# Editing a minibinder against a halobacterial HTH domain protein

The target is a helix-turn-helix (HTH) domain protein from Halobacteria, possibly one domain of a longer chain. The site combines helical surface with neighbouring loops.

Target sequence: MSELTRETEREILEILIAESPLGVMEIAKTAERHPITVDQTCARLHEKGYIHSRGRGRYEVTENGVRQI

Starting 94-residue minibinder: SREELRREAYRLFEEFKREIREESGGVDPEVVKVIIDYMRGVYEDAVKDPSVFYARVEVAEEYFIPELEKRGYHGYAEIVRRFVRELKEAVESA

Predicted structure:
Amino acid sequence: MSELTRETEREILEILIAESPLGVMEIAKTAERHPITVDQTCARLHEKGYIHSRGRGRYEVTENGVRQI
Amino acid sequence: SREELRREAYRLFEEFKREIREESGGVDPEVVKVIIDYMRGVYEDAVKDPSVFYARVEVAEEYFIPELEKRGYHGYAEIVRRFVRELKEAVESA
């Protein structure tokens, strides 16, 4: 996993801990990152079980995701 | 069924890649790669996890396609728009 990818994952988790539930476009605005990068990162975090979808594309952090901070 | 969705999504994605490559005509190899790589992730989630798929579709419709249009990639944008519509139809029919 690249250093940039890990940094982006941490940023997204921190945002969701503070402000969930959020959609990708809202996360991207807060993180000041491109929506595509955030979207791909959220899909990876979801696959890892660190976030889960809350209705059609809104994400929350899971207990496992909180443990990564 | 899941098997029918998997086969239809595979067919749609193979056709999508062909159309994007034909639109390029060997020009824009980096743009083609970006488009195909991004839409591969969307296609995979259509099969694997519809809730994540709809999140991917929202970004494609609200950001990716408009960005292609702003950059003058109108042919690519049309191919992507049609592919997204076809994937949504396949997912909704499964």

All structures and binding effects here are computed predictions; none is measured. Each step edits the reference, the best design so far, and is compared with it. Edited residues belong to the binder, and their partners are marked as the target's.

## Tyr38Gln + Ala55Thr + Arg56Lys + Val59Tyr

Q: The starting design has no reliable placement on the target, so its contacts are unknown. What follows from one edit in helix 2 and three in helix 3?

A: Predicted binding is weaker. The variant cannot be placed reliably either, so contacts offer no explanation.

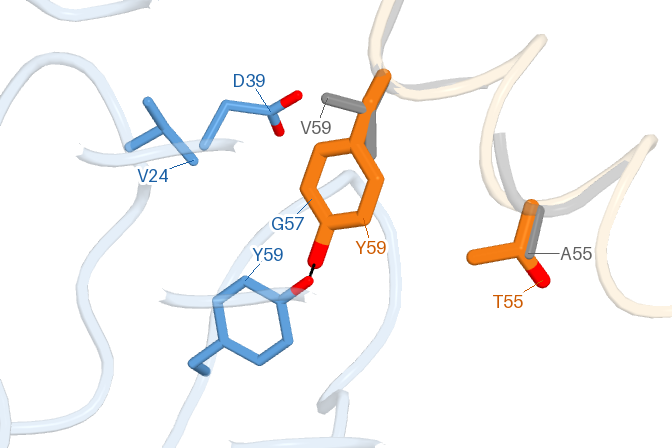
Val59Tyr and Ala55Thr near target Asp39 and Tyr59, with the old binder laid onto the new pose; in close-ups, old side chains are gray, new ones orange and target residues blue. Throughout, dashed lines are the polar contacts of just the one model drawn; a bond that most other predictions lack is treated as absent in the text.

## Asp45Glu + Arg56His

Q: Still without contacts to go on, what if an acid in helix 2 lengthens and an arginine in helix 3 becomes histidine?

A: The design is predicted to bind far better and becomes the reference. It now has a defined pose, with His56 lying against target Asp39 and hydrogen-bonding to it. Glu45 makes no lasting target contact, so histidine is the likelier cause, though the edits are not separated.

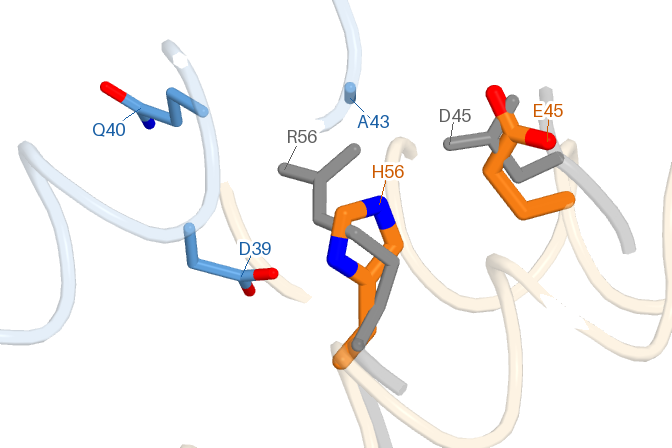
Arg56His and Asp45Glu, with target Asp39, Gln40 and Ala43.

## Tyr54Phe + Glu62Asp

Q: Tyr54 rests against target Arg56, and Glu62 against target Met25. What happens when one loses its hydroxyl and the other shortens?

A: Predicted binding weakens. Both new residues keep the same partners, so the contacts leave the loss unexplained.

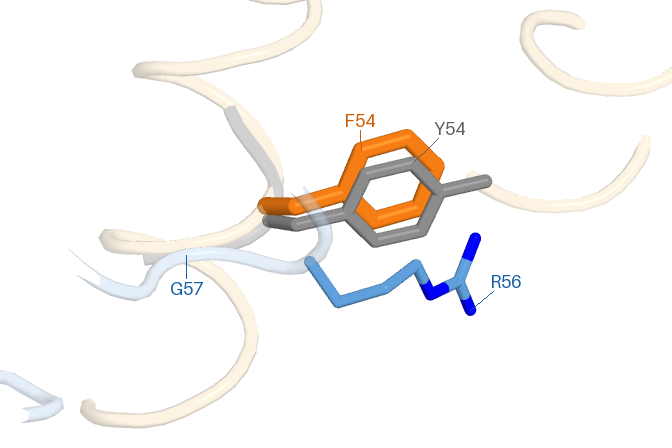
Tyr54Phe beside target Arg56 and Gly57.

## Ser51Lys + Glu58Asp + Glu62Asn + Tyr63Trp

Q: Ser51 shares a backbone hydrogen bond with target Gly57. Glu58, Glu62 and Tyr63 all meet target Met25, and Tyr63 also covers target Pro35 and Ile36. How does changing all four turn out?

A: The variant is predicted to bind much worse. Trp63 adds target His34, and Asp58 hydrogen-bonds to the target's Met25 backbone. However, Lys51 lies against target Ser53 without the old backbone bond, while Ala55 loses target Gly57 and Val59 loses target Ile36. Helix 3 may sit less snugly overall.

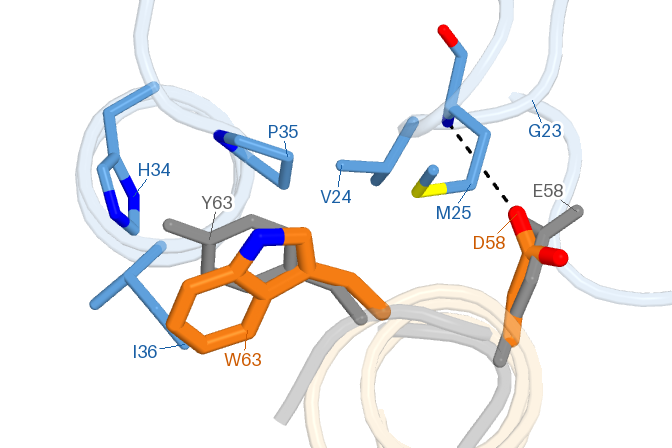
Tyr63Trp and Glu58Asp near target Met25, His34, Pro35 and Ile36.

## Ala55Gly + Glu58Trp

Q: Ala55 nestles against target Gly57 and Tyr59, while Glu58 touches target Met25. What comes of shrinking one and enlarging the other?

A: Predicted binding is far weaker, and the pose becomes uncertain. Glycine removes a contacting methyl group and tends to loosen helices, while tryptophan may crowd the interface. Either could be responsible.

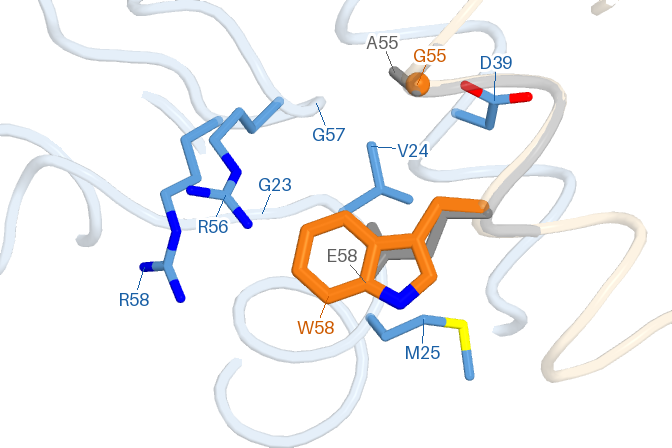
Glu58Trp and Ala55Gly, with target Val24, Met25, Arg56 and Gly57.

## Val59Ile + Phe64Ile

Q: Val59 sits among target Val24, Pro35, Ile36 and Asp39, whereas Phe64 only grazes target Ile36. How does isoleucine fare at both positions?

A: It is predicted to bind much worse, with no dependable placement. Val59's close surroundings may leave no room for an extra carbon, although the edit at 64 could also disturb the binder's own packing.

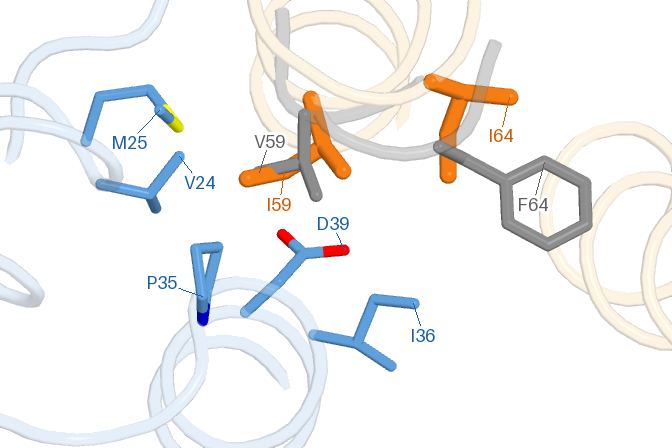
Val59Ile and Phe64Ile near target Val24, Pro35, Ile36 and Asp39.

## Tyr54Trp + His56Lys

Q: Tyr54 leans on target Arg56, and His56 hydrogen-bonds to target Asp39. What do a larger ring and a positive charge bring?

A: Weaker predicted binding. Trp54 keeps its partner and Lys56 forms a salt bridge with target Asp39, but histidine's packing there disappears, as does Val59's contact with target Ile36. A compact ring may suit position 56 better than a flexible charged chain, though tryptophan could share the blame.

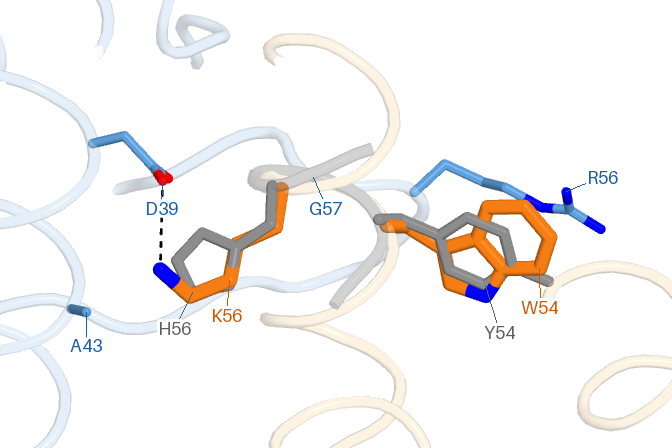
His56Lys and Tyr54Trp, with target Asp39 and Arg56.

## Tyr38Arg + Ser51Gly

Q: Tyr38 lies against target Ile36, and Ser51 has its backbone bond to target Gly57. What happens with arginine and glycine in their places?

A: Predicted binding is stronger, and both edits enter the reference. Arg38 keeps the contact with target Ile36 and adds a salt bridge to target Asp39, a dual role suited to its long stem and charged tip. That plausibly outweighs Gly51 merely brushing target Ser53 and Gly57, and Val59 leaving target Ile36.

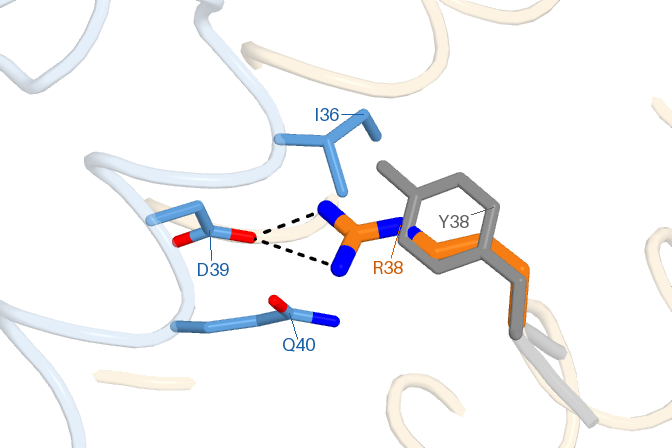
Tyr38Arg beside target Ile36, Asp39 and Gln40.

## Arg38Ala + Glu58Lys

Q: Arg38 engages target Ile36 and Asp39. Glu58 touches target Met25 and, in this reference, hydrogen-bonds to the target's Val24 backbone. What if the first is trimmed and the second reverses charge?

A: The design is predicted to bind worse. Ala38 has no consistent partner, Lys58 only skims target Arg56, and Tyr54 loses its hold on that arginine. Both edits remove interactions, so both probably contribute.

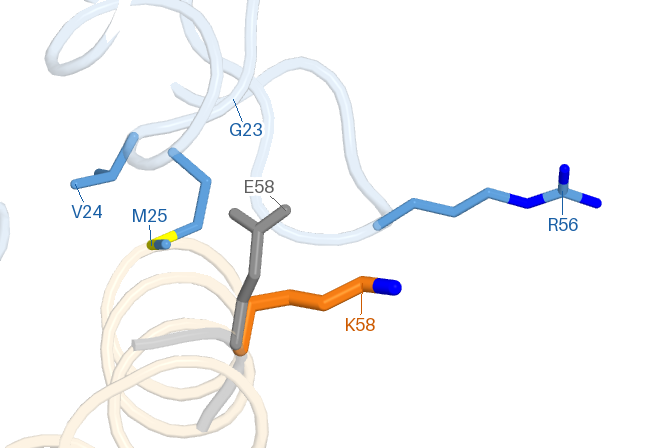
Glu58Lys near target Val24, Met25 and Arg56.

## Asp49Thr + Phe64Leu

Q: Asp49, in a loop, lightly touches target His46, and Phe64 now has no regular target contact. Do edits here matter?

A: Predicted binding strengthens, making this the reference. Thr49 still only grazes target His46 and Leu64 gains no partner, so the contacts do not account for the improvement.

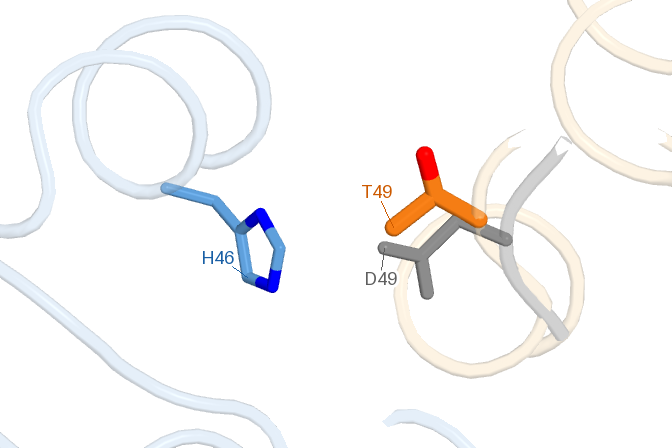
Asp49Thr beside target His46.

## Asp28His + Tyr76Leu

Q: Neither Asp28, in a loop, nor Tyr76, in helix 4, keeps contact with the target. What does replacing them do?

A: Predicted binding is essentially unchanged, and the reference stays. Neither replacement engages the target.

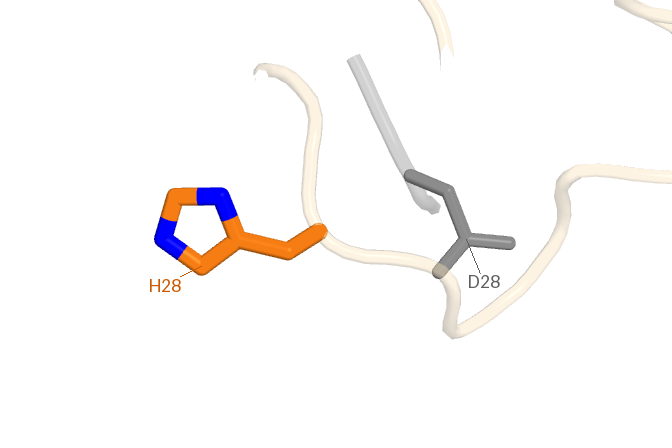
Asp28His, with no target residue close enough to draw.

## Glu62Ser + Tyr76Leu

Q: Glu62 touches target Met25, while Tyr76 has no target partner. What if serine at 62 accompanies the same leucine edit?

A: The variant is predicted to bind about equally well and is not kept. Ser62 still meets target Met25, suggesting that this contact needs neither glutamate's length nor its charge.

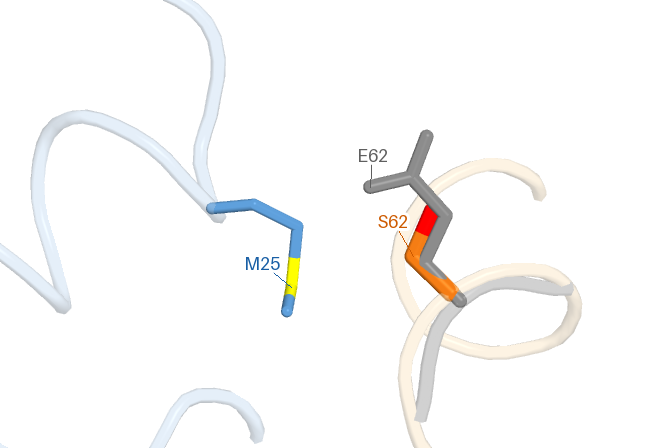
Glu62Ser beside target Met25.

## Arg38Lys + Tyr54Phe + His56Asn + Glu62Phe

Q: Arg38 and His56 both engage target Asp39, with Arg38 also on target Ile36. Tyr54 meets target Arg56, and Glu62 target Met25. How do these four substitutions fare?

A: Predicted binding is much weaker, and no trustworthy pose remains. Altering both polar partners of target Asp39 is a plausible cause, but the two phenylalanines cannot be ruled out.

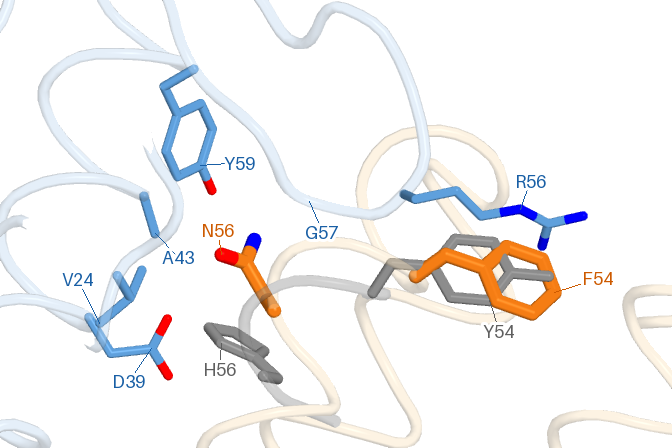
Tyr54Phe and His56Asn near target Asp39 and Arg56, with the variant laid onto the earlier design's pose.

## Val52Phe + His56Arg

Q: Val52 contacts target Ala43 and His46, and His56 bonds to target Asp39. What happens when both grow?

A: The design is predicted to bind far worse and loses its defined placement. Arginine at 56 also accompanied the uncertain starting pose, again suggesting that positive charge is not enough there. Phenylalanine may also be too bulky against the target helix.

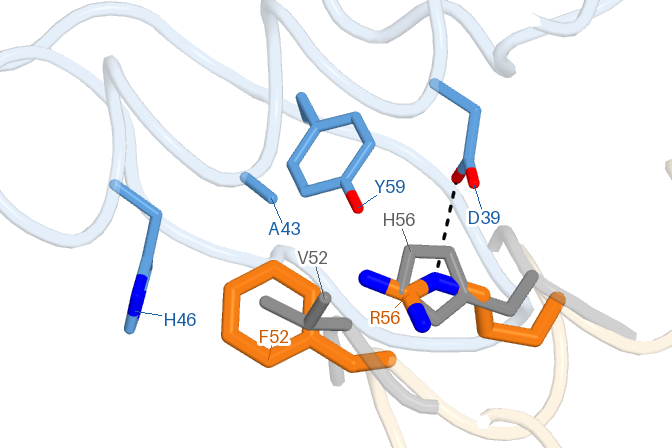
Val52Phe and His56Arg, with target Asp39, Ala43 and His46.

## Phe16Ala + Gly41Ala + Val47Pro + Leu87Met

Q: These residues, in helices 1, 2 and 4, make no sustained target contact. What follows from changing them together?

A: The variant is predicted to bind better, and all four edits join the reference. None gains a target partner, so any benefit is presumably indirect. Alanine favors a helix more than glycine does, for example, but no single edit can be credited.

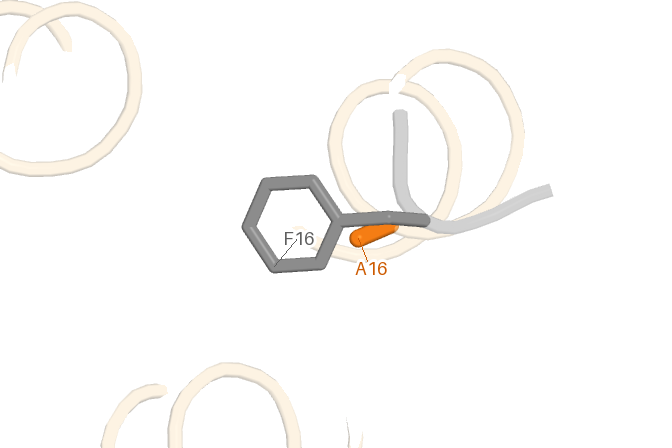
Phe16Ala, with no target residue near enough to show.

## Ala55Lys + His56Glu

Q: Ala55 rests on target Tyr59, and His56 on target Asp39. How is a pair of opposite charges received here?

A: Predicted binding becomes far weaker, with no reliable pose. Glu56 would put a negative charge beside target Asp39, and lysine may not fit the space alanine occupies.

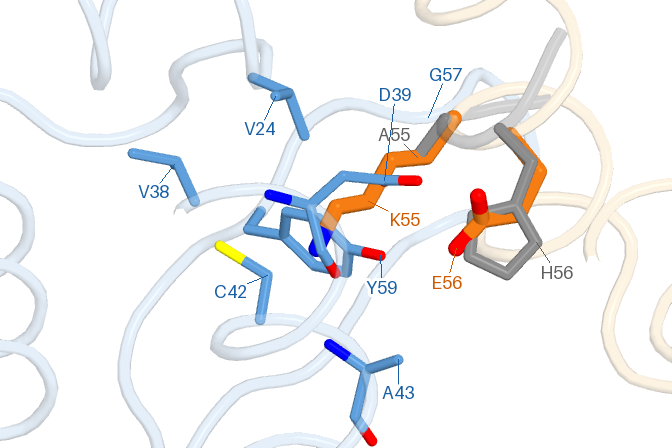
Ala55Lys and His56Glu near target Asp39 and Tyr59, with the variant laid onto the earlier design's pose.

## Val52Glu + Tyr54Asn

Q: Val52 sits against target His46, and Tyr54 against target Arg56. What do more polar side chains do?

A: The design is predicted to bind much worse, and its placement is uncertain. Replacing valine's nonpolar surface and tyrosine's broad ring probably removes useful packing.

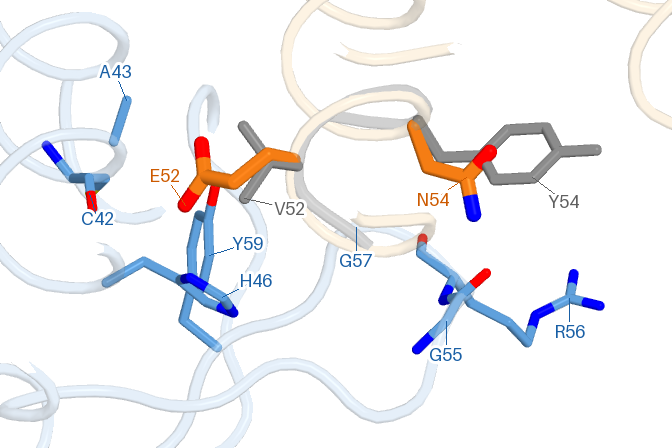
Val52Glu and Tyr54Asn near target His46 and Arg56, with the variant laid onto the earlier design's pose.

## Gly51Phe + Val52Ile

Q: Gly51 brushes the target loop at Ser53, Gly55, Arg56, Gly57 and Tyr59, while Val52 contacts target His46. What does added hydrophobic bulk do?

A: Predicted binding is much weaker. Phe51 lies against target Ser53, Gly57 and Tyr59, Ile52 trades target His46 for Tyr59, and Val59 gains target Pro35 and Ile36. Meanwhile, Arg38 loses target Ile36 and Ala55 loses target Tyr59. The bulk seems to shift the binder into a poorer fit.

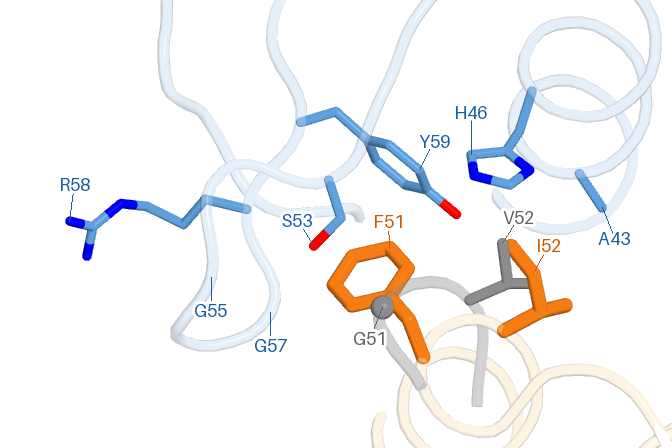
Gly51Phe and Val52Ile, with target His46, Ser53, Gly57 and Tyr59.

## What this target wants from a binder

The best design is the reference from the Phe16Ala + Gly41Ala + Val47Pro + Leu87Met step, which also carries Asp45Glu + Arg56His, Tyr38Arg + Ser51Gly and Asp49Thr + Phe64Leu. It is predicted to bind far better than the start, with a confidently modelled interface.

Final sequence: SREELRREAYRLFEEAKREIREESGGVDPEVVKVIIDRMRAVYEEAPKTPGVFYAHVEVAEEYLIPELEKRGYHGYAEIVRRFVREMKEAVESA

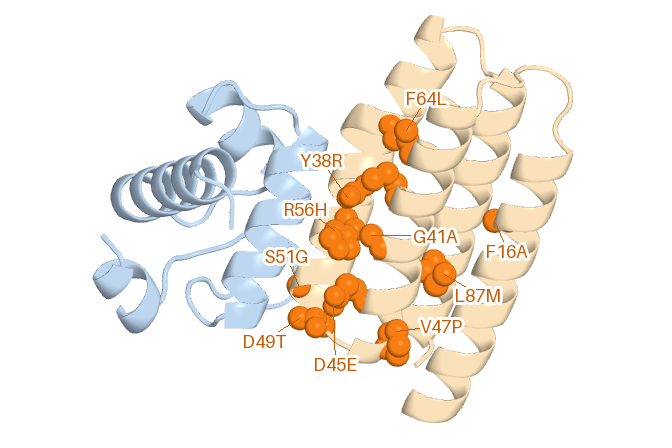
The whole final complex, with the target pale blue, the binder pale orange and side chains that differ from the start as orange spheres.

Because edits always came in groups, preferences at single positions are inferences. The predictions favor an interface carried by helix 3, supported by Arg38 from helix 2. Target Asp39 is best met by a compact hydrogen-bonding ring, His56, and a long positive side chain, Arg38, which also covers target Ile36.

They favor small residues where the fit appears close: Gly51 by the target loop, Val52 against target His46, Ala55 against target Tyr59, and Val59 against target Val24 and Asp39. Tyr54 supplies an aromatic face for target Arg56. Tyr63 spans target Met25, Pro35 and Ile36 and hydrogen-bonds to target His34. Glu58 and Glu62 also meet target Met25, with glutamate preferred at 58 and serine tolerated at 62.

The predictions argue against extra bulk at 51, 52, 55 or 59, glycine at 55, tryptophan or lysine at 58, trimming Arg38, and replacing Tyr54 or His56, even with a residue that offers a salt bridge.